Changing a nanobody against a coffee isoflavone reductase homolog

The target is a PCBER-like isoflavone reductase homolog from Coffea, and the sequence used here may be just one domain of it. Its site comprises a beta strand with neighbouring loops and helices.

Target sequence: KAKIRRAVEAEGIPYTYLVSNGFAGYLNYFLNPFGDSSSASPPRDKIVILDDGNPKVVFSKQEDIAAYTIKAADDPRTLNKIVYLRPPANTLSYNEIVSLWERKIGQTLEKIYLPEKEVLEKIQEASMPLKFILSLGYTVLVKGEMANFEIEASLGMEATDVYPDVKCTALDEYLNQFVSE

Starting nanobody: QVQLVESGGGVVQPGRSLRLSCAASGSIDDIDTMGWYRQAPGKQRELVASINIGTGATNYADSVKGRFTISRDNSKNTMYLQMNSLKPEDTAVYYCYALGTIIFPFGFQEIMIYWGQGTQVTVSS

The two are predicted to dock like this:
């Protein structure tokens, strides 16, 4: 559907297209999609990893995302461009996020890998709210469709390169708040 | 695929009024917000006024508040900017824009902004 579209319209209709990140405050839904989502803190005993955990994903604080979005909307250089935000410190695979968390809490999580086929089966079986959560998790964490795409250089702008003065809180720094819970 | 065509720009003396129009065509059902940006020579583009299509709520830059009024005519898919008490500082190219947002769970979103070609407003004696 209308995710990243290189061909949104190079056909003479002037546009600016902005692709955002996931909010870091919702990271636990991706780290624990089958578990209790009442806590923002990542799990400390076991975790379910969708497929192999290697596709990259981008999570940033919503305030940082908003700052980049405002900069891009105000900038005439974004005419007929796709503006994306992939800060290197926040562009991590599922496995990398889990490893980062393990180092911060000083313990190893039990990892349960669900193969792609089993993820799809659970989507088919799930009822309404869980079905949407798993479907987005599949798109983002299995297919990598929010961070692992190619944009022709003439169409794309990386916001962290264009707006180096905007503060971006690294995911490492963001996770510190949960370590003593 | 939203096309925006501005009209109504021109040269006017300080203290006078102009009314800009922006006619929208195409796939307008997905548009959440319409409005106007302006860009003076050597400056960044700045938001002038906006209107939320669903609620009718309006927003104005401080520099134009009380002088400019944004409105729309739903029957013609046309948006207007009434500009009263014009000052030389209002001289700029005025761009109509239309913004559509697709919101996904967990804060993911995609934002599409469509721009008009711009219409010149010059305020000089």
């Amino acid at each position: 559907k209308a995710k990243i579209r290189r061909a949104v319209e190079a056909e003479g209709i002037p546009y600016t297209y902005l692709v955002s990140n996931g909010f870091a405050g919702y990271l636990n839904y991706f780290l624990n999609p089958f578990g209790d989502s009442s806590s923002a803190s990542p799990p400390r005993d076991k975790i379910v990893i969708l497929d192999d955990g290697n596709p990259k994903v981008v999570f940033s604080k919503q305030e940082d995302i908003a700052a980049y979005t405002i900069k891009a909307a105000d900038d005439p250089r974004t005419l007929n461009k796709i503006v994306y935000l992939r800060p290197p410190a926040n562009t991590l695979s599922y496995n990398e996020i889990v490893s980062l968390w393990e180092r911060k809490i000083g313990q190893t999580l039990e990892k349960i890998y669900l193969p792609e086929k089993e993820v799809l089966e659970k989507i088919q079986e799930a009822s309404m709210p869980l079905k949407f959560i798993l479907s987005l998790g599949y798109t983002v964490l299995v297919k990598g469709e929010m961070a692992n795409f190619e944009i022709e250089a003439s169409l794309g702008m990386e916001a962290t390169d264009v707006y180096p003065d905007v503060k971006c809180t690294a995911l490492d720094e963001y996770l510190n708040q949960f370590v003593s819970e | 695929q939203v096309q925006l065509v501005e009209s109504g720009g021109g040269v006017v003396q300080p203290g006078r009024s102009l009314r800009l129009s922006c006619a929208a065509s195409g796939s307008i059902d997905d548009i959440d917000t319409m409005g106007w940006y302006r860009q003076a020579p050597g400056k960044q583009r700045e938001l002038v006024a906006s209107i939320n299509i669903g609620t009718g709520a309006t927003n104005y830059a401080d520099s134009v508040k009380g002088r400019f009024t944004i409105s729309r005519d739903n029957s013609k898919n046309t948006m207007y900017l009434q500009m009263n008490s014009l000052k030389p500082e209002d001289t700029a190219v005025y761009y109509c824009y239309a913004l559509g947002t697709i919101i996904f769970p967990f804060g993911f979103q995609e934002i599409m902004i469509y721009w008009g070609q711009g219409t010149q407003v010059t305020v000089s004696s």

All structures and binding outcomes here are computed predictions, not assay results. Numbering is sequential along each chain, with no antibody scheme, and every substitution is in the binder.

At the start, the binder's third complementarity-determining region (CDR3) pairs backbone to backbone with the target strand from Tyr15 to Val19 and continues along the following loop. Framework residues add contacts near target Pro14 and Asp74. Each mutant is made from the running best, initially this design.

We begin with p.Phe108Arg in CDR3, where the phenylalanine rests against target Asn21, Gly22, Phe30, Phe59 and Met146. Compared with the running best, predicted binding is worse, and the mutant is dropped. It has no reliably modelled position on the target. Plausibly, in this sequence, nothing makes up for the ring lost from a largely hydrophobic patch.

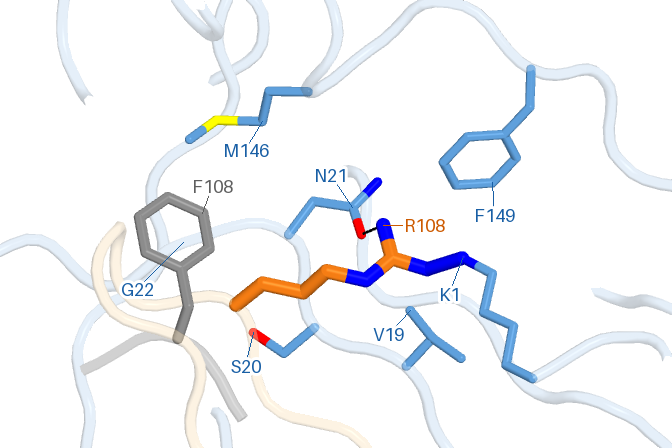
Binder p.Phe108Arg, with the old side chain gray and the new one orange, is shown near target Asn21, Gly22 and Met146 in blue. The close-ups each come from a single predicted structure, whose polar contacts are dashed; the text goes by what most predictions agree on, which may be fewer bonds.

The second mutant pairs p.Gly54Ala in CDR2 with p.Met112Ile in CDR3. The glycine makes no consistent target contact, while the methionine lies against target Tyr15 and Tyr17. The computed consequence for complex formation is a gain, and both substitutions are kept. Ala54 stays off the target, and Ile112 meets the same tyrosines. Beta-branched isoleucine favors strand geometry and may steady the pairing, although neither substitution is tested alone.

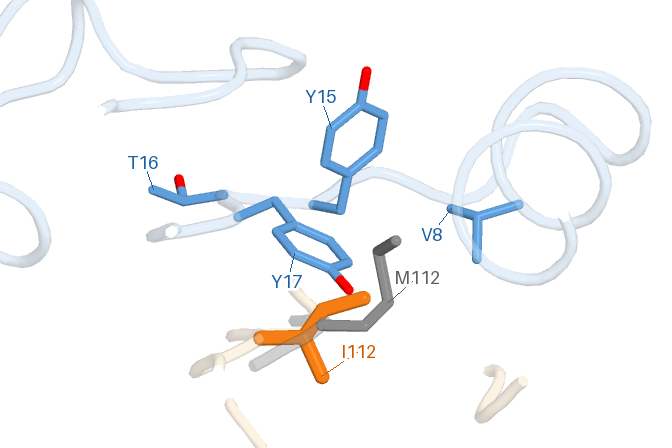
Binder p.Met112Ile is shown with target Val8, Tyr15, Thr16 and Tyr17.

Next come p.Gly107Tyr and the reversion p.Ile112Met, both in CDR3. The glycine shares a backbone hydrogen bond with target Phe23, and the isoleucine touches target Tyr15 and Tyr17. This mutant is modelled as a far worse binder than the running best and is discarded. No trustworthy complex emerges. Since methionine was accommodated at the start, suspicion falls on tyrosine crowding the loop, but the pair cannot settle that.

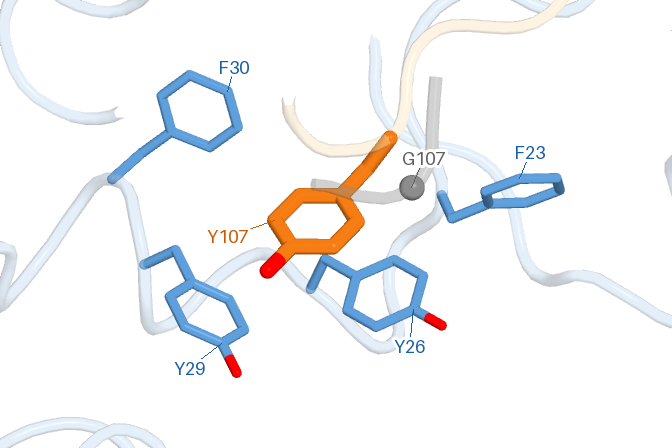
Binder p.Gly107Tyr is shown with target Phe23, Tyr26, Tyr29 and Phe30.

The substitution p.Leu99Lys changes a CDR3 residue with no persistent target contact. According to the prediction, the mutant binds better than the running best, so Lys99 stays. The lysine also lacks a steady partner. Elsewhere, binder Phe106 picks up target Tyr26, while contacts with target Thr69 and Ala73 are lost. These shifts do not explain the gain.

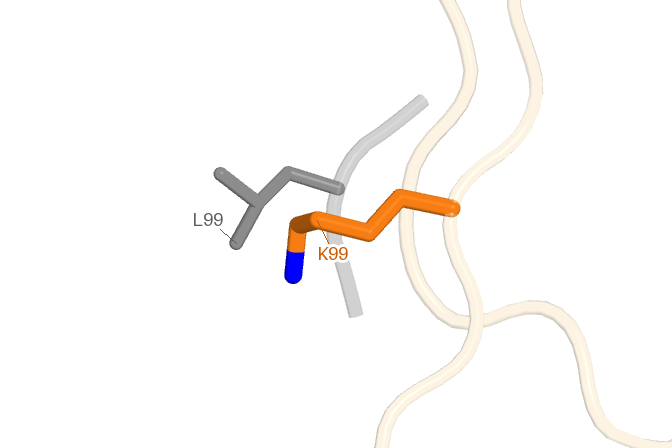
Binder p.Leu99Lys is shown with no target residue near enough to draw.

Now consider p.Phe104Leu with p.Ile113Met, both in CDR3. Phe104 only grazes target Met146, whereas Ile113 bonds to the backbone of target Thr16 and leans on target Ala73. The mutant is expected to fall far short of the running best and is set aside. Leu104 has no stable contact and Met113 keeps both partners, so the contacts leave the size of the loss unexplained.

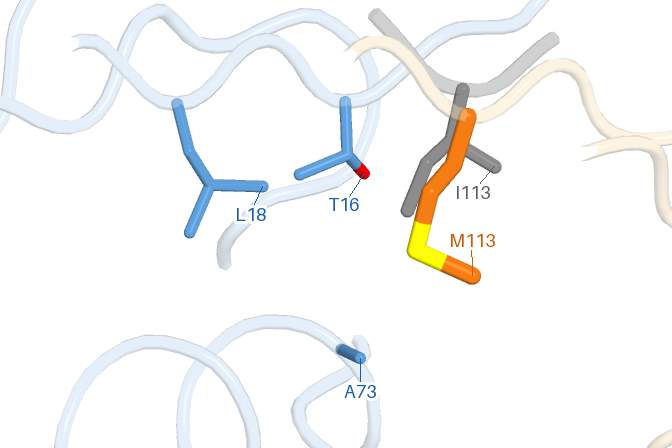
Binder p.Ile113Met is shown with target Thr16, Leu18 and Ala73.

The sixth mutant shortens two CDR3 side chains through p.Ile102Val and p.Ile113Val. Ile102 has no regular partner, and Ile113 contacts target Thr16 and Ala73. Together they greatly weaken predicted binding, and neither is kept. The binder cannot be placed with confidence. Position 113 is the likelier cause because it lies in the paired strand.

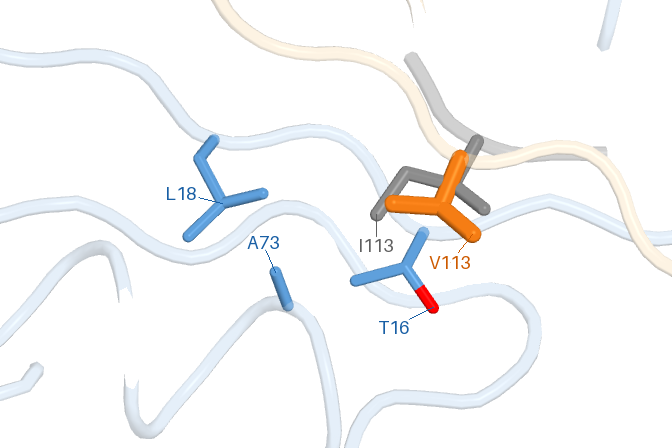
Binder p.Ile113Val is shown beside target Thr16, Leu18 and Ala73.

In p.Gln109Tyr, the original CDR3 residue holds target Ser20 through backbone hydrogen bonds. Against the running best, computed binding is far worse, so glutamine remains. Tyr109 keeps those bonds, touches target Ser20, Phe23 and Ile65, and hydrogen-bonds to target Thr69. However, binder Pro105 loses target Leu136, and binder Phe108 loses target Phe59. The bulky ring may win its local contacts by displacing the rest of the loop.

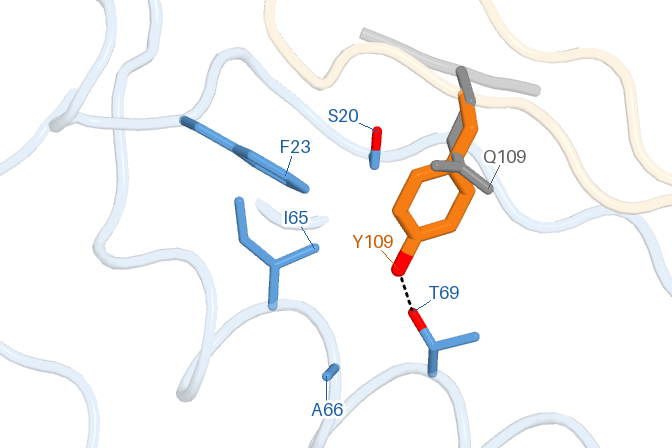
Binder p.Gln109Tyr is shown with target Ser20, Phe23, Ile65 and Thr69.

The eighth mutant carries p.Ile113Val alone, at the residue contacting target Thr16 and Ala73. The predicted effect on complex formation is a large loss, and isoleucine is retained. Again there is no dependable bound structure, so removing one methylene group is enough without any change at position 102. Alongside the methionine mutant, this suggests that isoleucine's particular shape matters here.

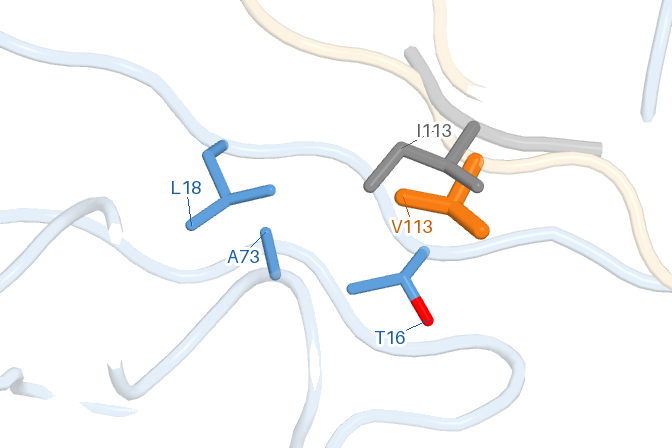
Binder p.Ile113Val is shown near target Thr16, Leu18 and Ala73.

Next, p.Gly107Trp accompanies p.Gln109Asn in CDR3. The glycine now brushes target Ser20 through Phe23 and Tyr26, and the glutamine's backbone bonds to target Ser20. The mutant is predicted to be a much poorer binder than the running best and is dropped. Its placement is too uncertain to read contacts. Both aromatic replacements of Gly107 fit the idea that this spot needs a small or flexible residue, though each comes with another substitution.

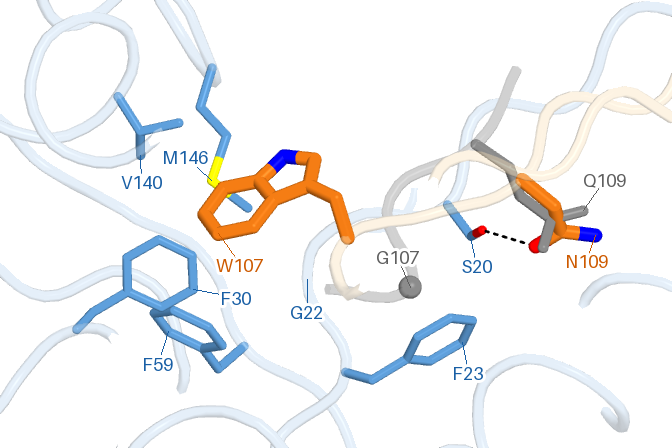
Binder p.Gly107Trp and p.Gln109Asn are shown with target Ser20, Phe23, Phe30 and Phe59.

The tenth mutant combines p.Ile102Asp and p.Ile112Phe in CDR3. Ile102 lacks a steady contact, while Ile112 sits against target Tyr15 and Tyr17. By prediction, it binds about as well as the running best, which stays unchanged. Asp102 forms a salt bridge with target Arg6, and Phe112 touches that arginine and target Tyr17 but leaves Tyr15. The new interactions may merely offset the lost packing and the cost of drawing charges out of water.

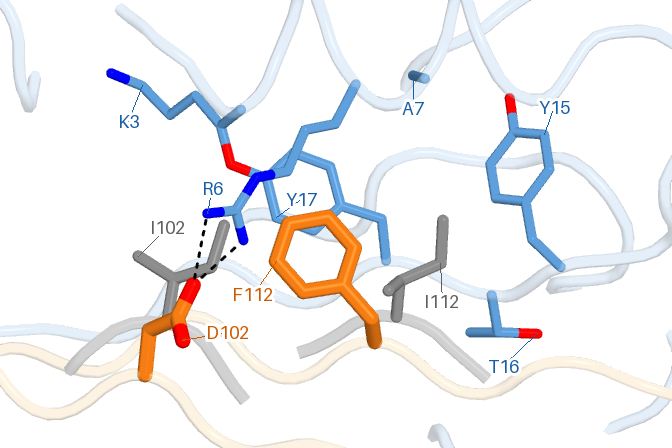
Binder p.Ile102Asp and p.Ile112Phe are shown with target Arg6, Tyr15 and Tyr17.

Now p.Phe108Arg returns, in a binder carrying Ala54, Lys99 and Ile112. Here the phenylalanine contacts target Asn21, Gly22, Phe30, Phe59, Val140 and Met146. The mutant is expected to surpass the running best, and it is adopted. Arg108 lies along polar target Ser20 and Asn21, while binder Phe106 takes over target Phe59, Val140 and Met146. That handover probably keeps the hydrophobic patch covered. The same substitution hurt the starting design, so background matters, though which earlier change enables it is unknown.

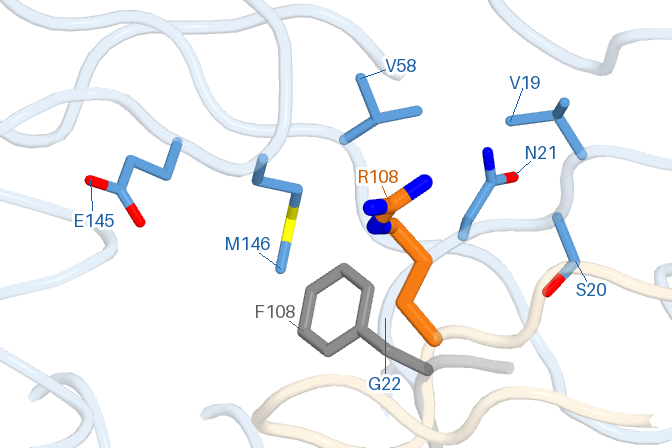
Binder p.Phe108Arg is shown with target Ser20, Asn21, Glu145 and Met146.

The substitution p.Glu110Arg reverses a CDR3 charge. The glutamate touches target Ile4, Tyr17 and Val19 and hydrogen-bonds to that tyrosine. The change weakens modelled binding and is not kept. Arg110 still meets target Tyr17 and Val19 but bonds instead to the backbone of target Ser20, and binder Phe106 loses its newly acquired partners. Either the missing tyrosine bond or the disturbed packing could account for the loss.

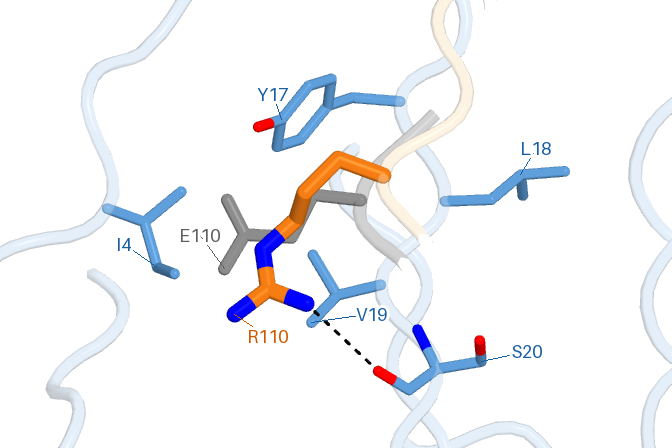
Binder p.Glu110Arg is shown with target Ile4, Tyr17, Val19 and Ser20.

Next are p.Ile28Leu in CDR1 and p.Ile102Arg in CDR3, where neither isoleucine consistently reaches the target. Relative to the running best, predicted binding is better, and both are carried forward. The new residues make no lasting target contacts either, so the interface offers no explanation, and the credit belongs to the pair.

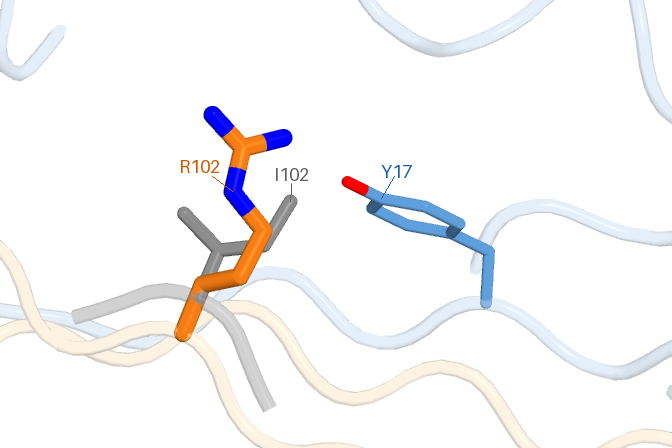
Binder p.Ile102Arg is shown with target Tyr17.

Another mutant joins p.Asp30Gly in CDR1 to p.Phe106Pro in CDR3. The aspartate has no steady partner, while the phenylalanine shares a backbone hydrogen bond with target Phe23 and nestles among target Tyr29, Phe30, Phe59, Leu136, Val140 and Met146. The computed result is a large loss of binding, and both are discarded. Gly30 stays off the target. Pro106 retains some packing and adds target Tyr26, but loses target Tyr29, Phe59 and the backbone bond. Proline has neither an aromatic ring nor an amide hydrogen, making it the likely, though unisolated, cause.

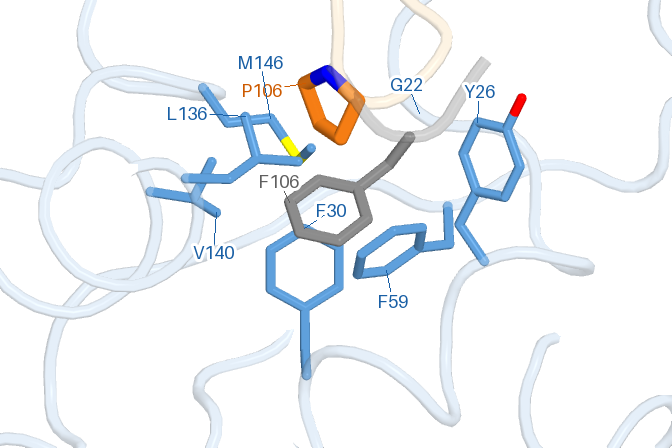
Binder p.Phe106Pro is shown with target Tyr26, Phe30, Phe59, Leu136, Val140 and Met146.

The fifteenth mutant has p.Ile111Ser and p.Ile112Leu in CDR3. Ile111 engages target Leu18 through both packing and a backbone hydrogen bond, and Ile112 touches target Tyr15 and Tyr17. It is predicted to be a worse binder than the running best and is dropped. Both new residues keep those partners, but binder Arg108 loses target Ser20 and binder Ile113 loses target Ala73. Removing two beta-branched side chains may loosen the strand.

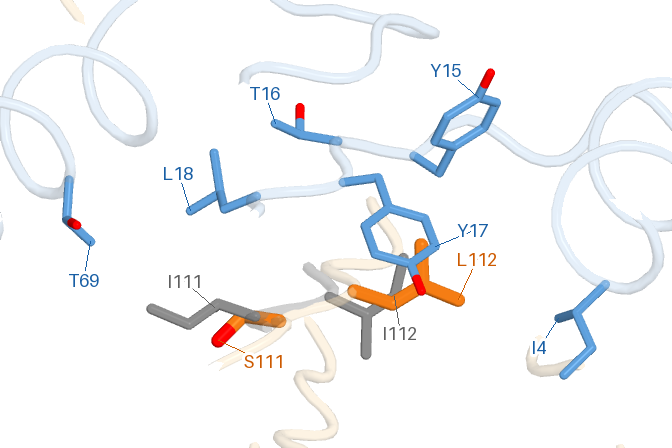
Binder p.Ile111Ser and p.Ile112Leu are shown with target Tyr15, Tyr17 and Leu18.

The overall best is the thirteenth mutant, which carries p.Ile28Leu, p.Gly54Ala, p.Leu99Lys, p.Ile102Arg, p.Phe108Arg and p.Met112Ile. Its interface is confidently modelled, and it is predicted to bind far better than the start.

Final sequence: QVQLVESGGGVVQPGRSLRLSCAASGSLDDIDTMGWYRQAPGKQRELVASINIATGATNYADSVKGRFTISRDNSKNTMYLQMNSLKPEDTAVYYCYAKGTRIFPFGRQEIIIYWGQGTQVTVSS

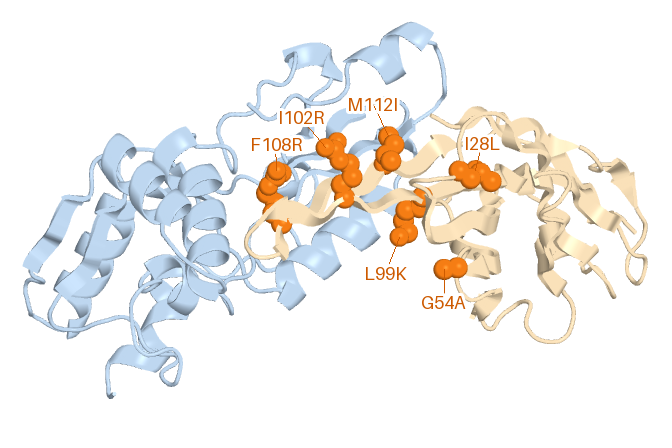
The whole final complex is shown with the target pale blue, the binder pale orange and side chains that differ from the start as orange spheres.

For this target, the predictions favor a CDR3 that pairs as a strand, with binder positions 109, 111 and 113 and framework Trp115 bonding to the backbones of target Ser20, Leu18, Thr16 and Pro14. They favor isoleucine at binder positions 111 to 113, most clearly at 113, and glutamate at 110 to hydrogen-bond with target Tyr17. Further along the site, they favor binder Phe106 filling the hydrophobic patch beside Pro105, with arginine at 108 apparently useful when that ring can cover for it. Lys99 and, as pairs, Ala54 with Ile112 and Leu28 with Arg102 bring predicted gains without new target partners of their own.

The predictions disfavor valine at binder position 113, tyrosine at 109 and arginine at 110. Paired substitutions also warn against large aromatics at 107 and proline at 106. Throughout, preserving the strand pairing and the aromatic packing appears to matter more than adding contacts.